Side-chain swaps in an antibody against an Orientia TPR repeat protein

The target is a TPR repeat family protein from Orientia tsutsugamushi.

Target sequence: MKGVCLGKLGQFQKAIKNFDLAIKYKPDLAVSYVYKGVCLDELGQRKEALENFDLAIKYDPNNGTLYKF

Starting antibody Fv, with heavy and light chains each numbered sequentially: VH: QVQLVQSGAEVKKPGASVKVSCKASGYTYTTYIFHWVRQAPGQGLEWMGRILPSGGVTKYAPRLQDRVTMTRDTSTSTVYMELSSLRSEDTAVYYCARKAQPYGGRKVYWGQGTTVTVSS VL: DVVMTQSPLSLPVTLGQPASISCKSSQSLLDDFGNQDLNWFQQRPGQSPRRLIYWASNRASGVPDRFSGSGSGTDFTLKISRVEAEDVGVYYCMQSVGDTPTFGQGTRLEIK

The two are predicted to dock like this:
Amino acid sequence: MKGVCLGKLGQFQKAIKNFDLAIKYKPDLAVSYVYKGVCLDELGQRKEALENFDLAIKYDPNNGTLYKF
Amino acid sequence: QVQLVQSGAEVKKPGASVKVSCKASGYTYTTYIFHWVRQAPGQGLEWMGRILPSGGVTKYAPRLQDRVTMTRDTSTSTVYMELSSLRSEDTAVYYCARKAQPYGGRKVYWGQGTTVTVSS
Amino acid sequence: DVVMTQSPLSLPVTLGQPASISCKSSQSLLDDFGNQDLNWFQQRPGQSPRRLIYWASNRASGVPDRFSGSGSGTDFTLKISRVEAEDVGVYYCMQSVGDTPTFGQGTRLEIK
């Protein structure tokens, strides 16, 4: 899953579809929401990105990746 | 647009405490981590700790752990850093900072800094 | 704690010329997600710090493309392809792979 949101605009939209599938199969997996949030932010969809980051924190409130400076 | 506004400059004597505030305005969520970083005159940056306003969960730099306390007031979107038993080496500019998003580093909002001077 | 060592600490540069700053860490900055968790900050005189680079090579929002980062493991470099007057300030590397972020000593960039 590393680097899925790197690269071109069309790749971000495809990556979001893959993370939506991952969320469908495992709706409490925080990392899926993290990567979806990153892709949404790269697309300029700030509000939706923040909603996904909030869900990531909900499902893993002690995630060191989310608390890094 | 998020703005972080810090409290004004402080002059303190050794042994006193100081409490610096950082008020977030604009688009603000209580689930975002706030960090505190300080800089002594002519010196580099030192990370002091972080606070998650939701729940008040903190992590402090080991060097400062015995003297620093970070708190929040979610009703006013404000976080606080309190440093006790002040020494002259605590003279510094104190910054609060918040990432625009919790993952990556594309954008960080910084407060304007608060100068704390500790002198006899 | 991860020790971050910058060189040079003082960097006088002629306007329009390139600049290069080295940062070495006491341990690998590769995180569990495969990112090199090395950051570069700029602090202009009298201003708050500003993130320039995250994950070793990604430019932060609004950072001009004359700034680039590279490196992996323990050795990292910040480059400015053509120094402008507004680039005067102190540059810090910072790691955030561990529980406690730590900064390098800083590199003061000045126009000579």

All structures and outcomes here come from computed predictions of the interface, not from measurements.

1. We swap H to N at heavy position 35 and Q to N at heavy 101. The histidine touches target F69; the glutamine hydrogen-bonds to target D41 and touches F53. In this variant, the predicted hold on the target is about unchanged. No reliable pose emerges to explain why, and the start remains the incumbent.

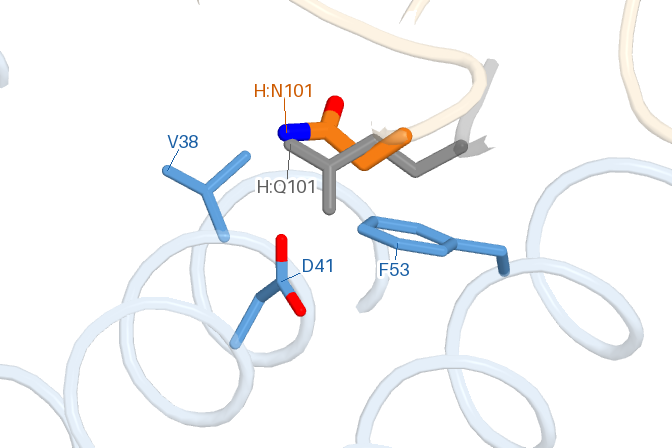
Heavy Q to N at 101, with the old side chain gray, the new one orange, and target V38, D41 and F53 blue. Each close-up shows one of several predicted models, with close polar atoms joined by dashes; the description keeps to bonds found in a majority of the models.

2. This step swaps Y to F at heavy 27, which lies against target R46 and L50, and G to R at heavy 104, which has no steady contact. The predicted consequence is a gain, and both swaps enter the incumbent. In a shifted pose, heavy F27 loses contact while heavy R104 forms salt bridges with target D41 and E42. Matching that acidic patch probably helps.

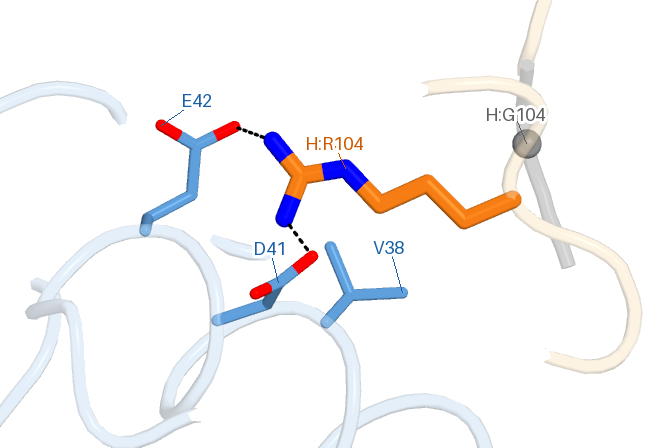
Heavy G to R at 104, with target V38, D41 and E42.

3. We swap T to R at heavy 30, which hydrogen-bonds to target D54, and Q to H at heavy 101, which touches target F53. Binding is expected to fall. Heavy R30 forms a salt bridge with target D54, but heavy H101 only grazes the target. The pose shifts, and losing the backbone bond between heavy Y103 and target L66 may contribute.

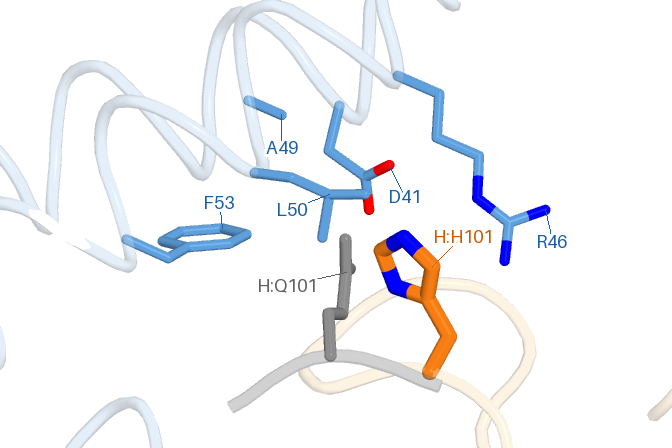
Heavy Q to H at 101, with target D41, L50 and F53.

4. The swaps are Y to F at heavy 29 and K to V at heavy 99. The tyrosine touches target L50; the lysine hydrogen-bonds to target K68's backbone and rests against F69. The pair is predicted to reduce affinity. The pose is uncertain, though valine's side chain cannot supply that bond.

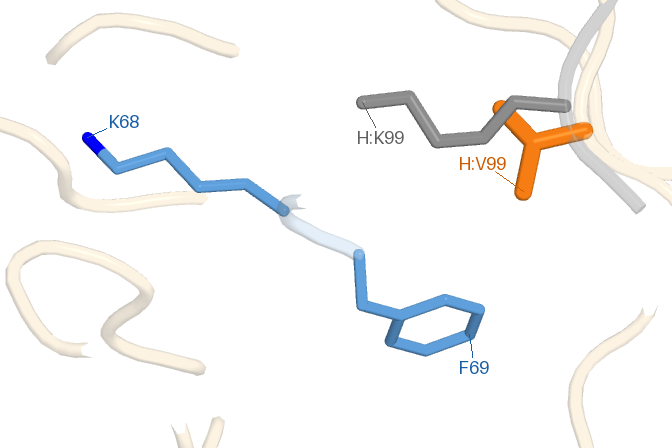
Heavy K to V at 99, overlaid on the incumbent's pose, with target K68 and F69.

5. Y to F at heavy 29, beside target L50, now accompanies P to H at light 101, which grazes target F69. Relative to the incumbent, the modelled pair seems to disfavor binding. Light H101 contacts target K68 and bonds to F69's backbone, but the pose shifts and heavy F29 disengages, perhaps outweighing those additions.

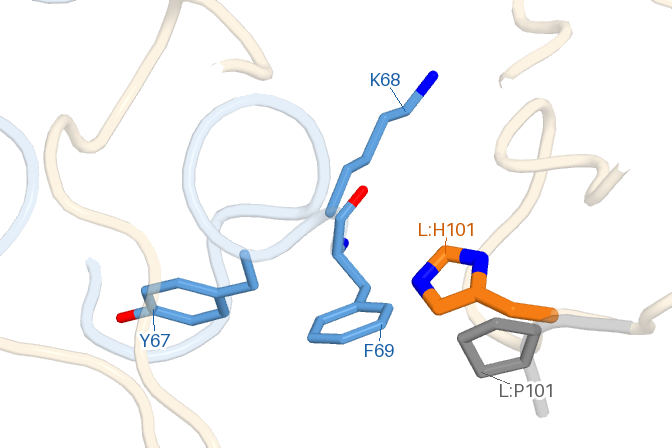
Light P to H at 101, with target Y67, K68 and F69.

6. We swap G to E at light 34 and N to G at light 58; neither residue steadily contacts the target. The predicted hold stays about the same, so the incumbent stands. The replacements also lack steady contacts, which probably explains the indifference.

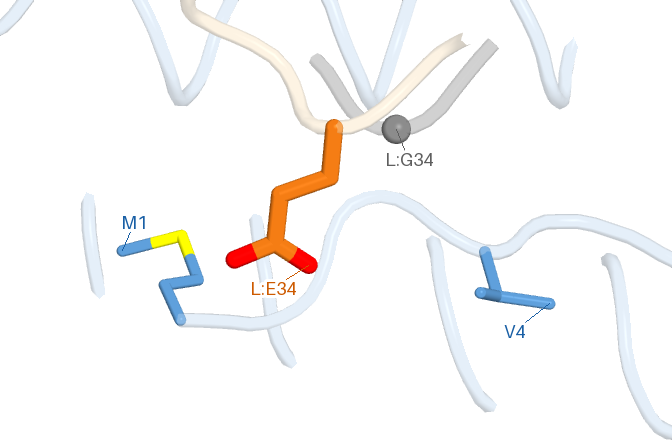
Light G to E at 34, with target M1 and V4.

7. This step swaps V to T at heavy 108, which grazes target F69, and D to K at light 31, which forms a salt bridge with target K68. The computed result is little difference, and neither is kept. Both replacements only brush those partners, suggesting that this bridge is dispensable here.

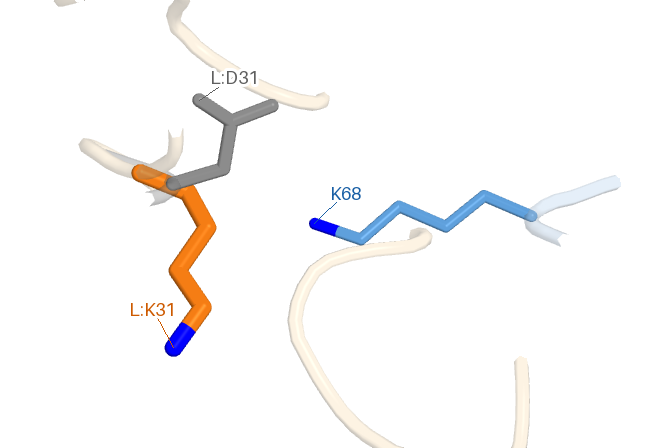
Light D to K at 31, with target K68 and the incumbent overlaid on the new pose.

8. We swap Q to N at heavy 101, against target F53, and S to Y at light 96, against target K68. Binding is expected to fall sharply. No dependable pose is available. Since the asparagine was tolerated in step 1, crowding by tyrosine is the likelier cause.

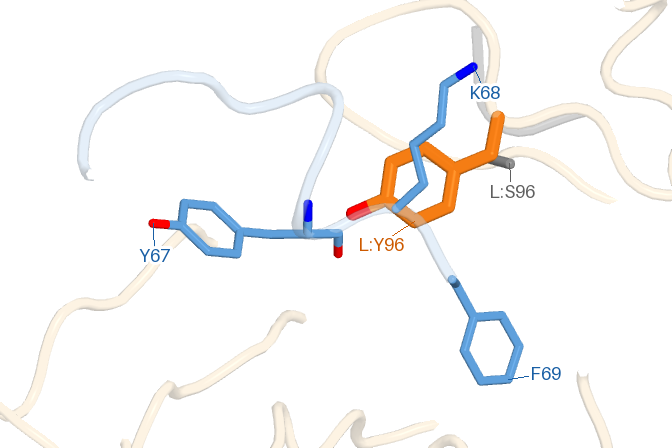
Light S to Y at 96, overlaid on the incumbent's pose, with target Y67, K68 and F69.

9. The swaps are A to M at heavy 97, touching target F69, and S to M at light 96, touching target K68. The prediction classes them as affinity-reducing. Neither methionine packs well, the pose shifts, and heavy H35 and V37 lose target F69. The pocket around it may lack room for longer side chains.

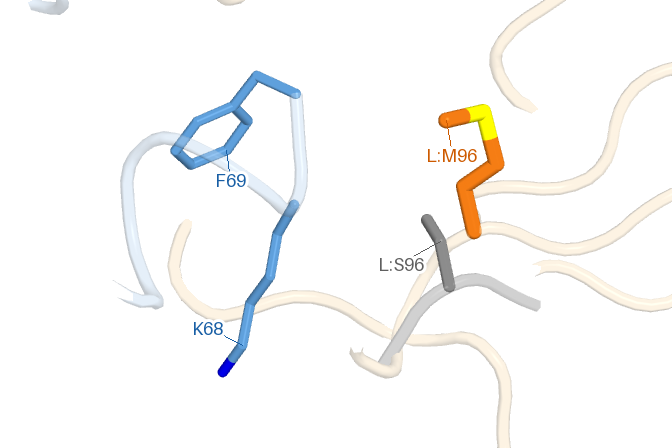
Light S to M at 96, with target K68 and F69.

10. We swap K to D at heavy 99, which engages target K68 and F69, and Q to I at heavy 101, against target F53. Compared with the incumbent, the modelled pair seems to strongly disfavor binding. Without a trustworthy pose, losing lysine's reach and hydrogen-bond donor is only a plausible explanation.

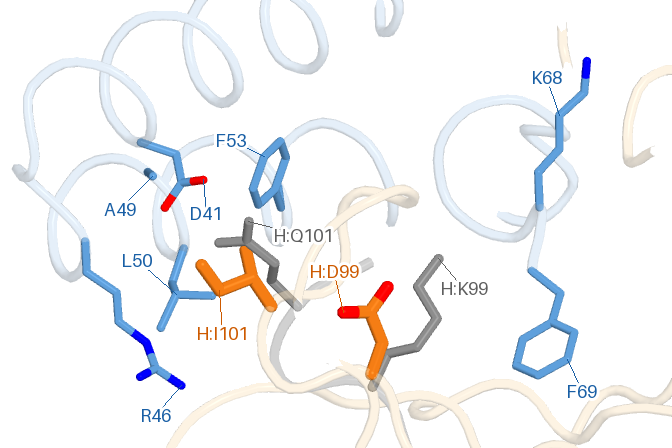
Heavy K to D at 99 and Q to I at 101, with target D41, F53, K68 and F69.

11. This step pairs Y to F at heavy 29, against target L50, with S to D at light 96, against target K68. The predicted hold is weaker. Light D96 keeps its contact and adds a backbone hydrogen bond, but the pose shifts and heavy F29 disengages again, hinting that the tyrosine hydroxyl matters.

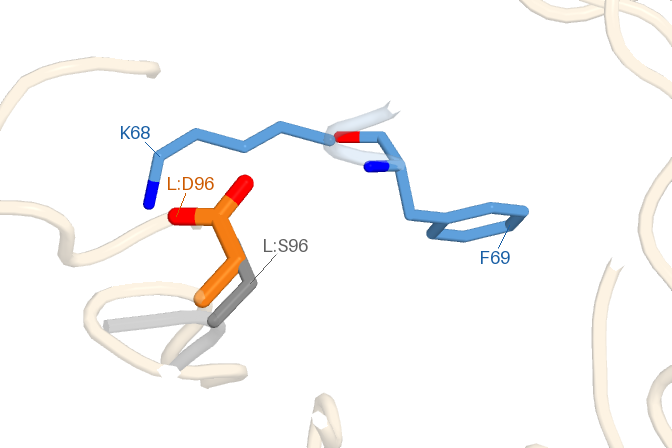
Light S to D at 96, with target K68 and F69 and the incumbent overlaid on the new pose.

12. We swap I to V at heavy 33, against target Y67, and G to K at heavy 55, which has no steady contact. The predicted consequence is a large gain, and both join the incumbent. Heavy V33 retains target Y67, heavy K55 meets target P61, and heavy Y103 gains target D41, E42 and F53. Lysine's aliphatic stem suits a proline ring and may help, though neither swap is tested alone.

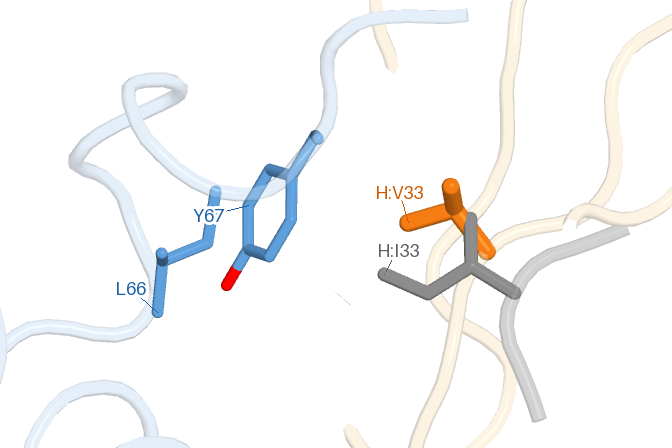
Heavy I to V at 33, with target L66 and Y67.

13. The swaps are D to F at light 31, salt-bridged to target K68, and W to R at light 55, which grazes target E42. Binding is expected to drop steeply. Light F31 disengages, while light R55 forms a salt bridge with target E42 and heavy Y103 loses its bond there. Step 7 tolerated losing the light 31 bridge, so competition for target E42 or a poorly suited phenylalanine may matter more.

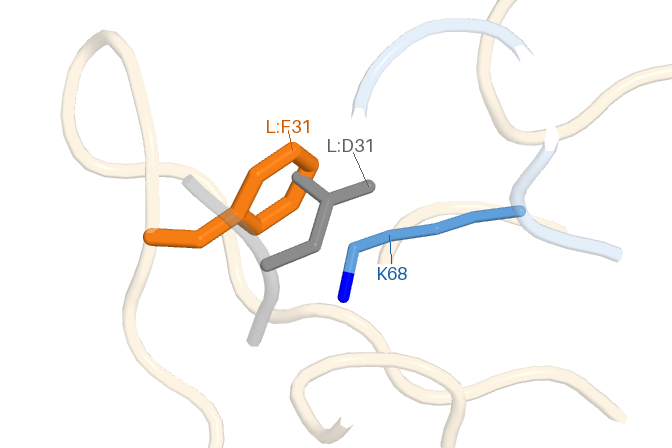
Light D to F at 31, with target K68.

14. We swap Y to S at heavy 32 and K to T at heavy 99, residues that hydrogen-bond to the backbones of target L66 and K68, respectively. The pair is predicted to be strongly affinity-reducing. Both bonds vanish and the pose shifts, probably because the shorter side chains cannot reach.

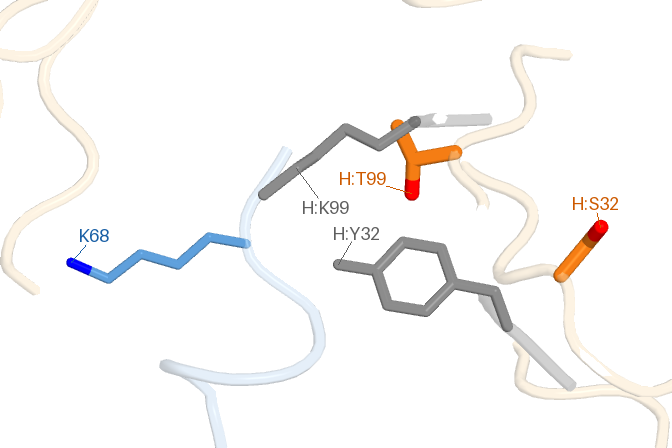
Heavy Y to S at 32 and K to T at 99, with target K68 and the incumbent overlaid on the new pose.

15. This step swaps K to E at heavy 99, which engages target K68 and F69, and P to L at heavy 102, against target F53. Relative to the incumbent, the modelled pair seems to disfavor binding. Both replacements keep their packing, but glutamate cannot donate the hydrogen bond to target K68's backbone, a likely cost.

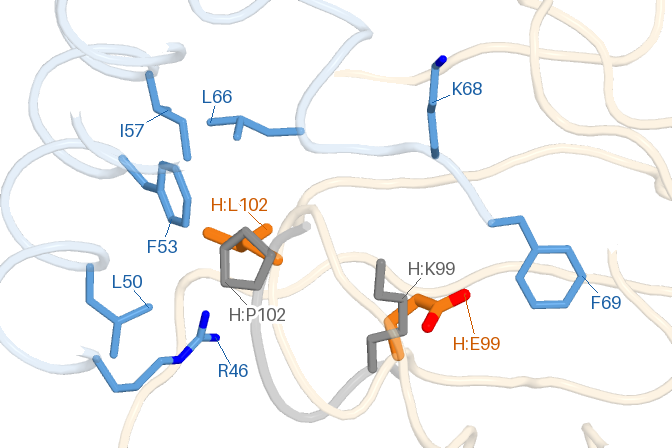
Heavy K to E at 99 and P to L at 102, with target F53, K68 and F69.

The best design comes from step 12 and is predicted to bind far better than the start. It carries four heavy swaps: Y to F at 27, I to V at 33, G to K at 55 and G to R at 104.

Final sequence: VH: QVQLVQSGAEVKKPGASVKVSCKASGFTYTTYVFHWVRQAPGQGLEWMGRILPSKGVTKYAPRLQDRVTMTRDTSTSTVYMELSSLRSEDTAVYYCARKAQPYRGRKVYWGQGTTVTVSS VL: DVVMTQSPLSLPVTLGQPASISCKSSQSLLDDFGNQDLNWFQQRPGQSPRRLIYWASNRASGVPDRFSGSGSGTDFTLKISRVEAEDVGVYYCMQSVGDTPTFGQGTRLEIK

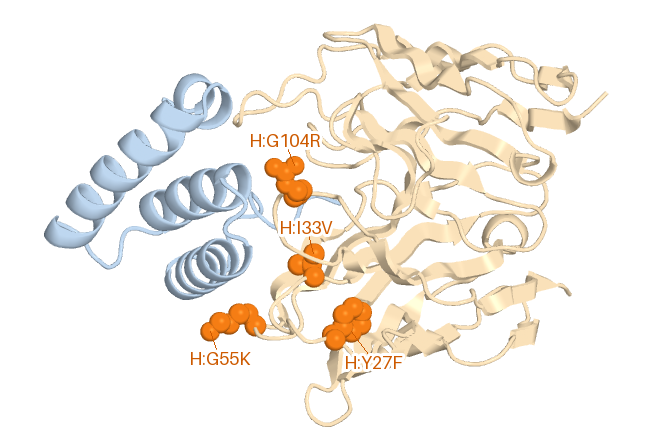
The final complex, with the target pale blue, the binder pale orange, and side chains differing from the start as orange spheres.

The predictions favor a snug, largely nonpolar pocket for target F69, lined by heavy H35, V37, A97, V108 and W110 and light M94. Nearby, they favor long hydrogen-bond donors, heavy Y32 and K99, against the target's loop backbone. Heavy V33 and K55 provide packing for target Y67 and P61, while acidic light D31 and D37 meet target K68. On the helices, the favored arrangement sets positive heavy R104 and aromatic heavy Y103 against target D41 and E42, with heavy Y29 bonding to target D54.

Although every swap comes paired with another, the predictions argue against replacing heavy K99, removing heavy Y29's hydroxyl or enlarging light S96. They also caution against adding a salt bridge at the expense of existing contacts.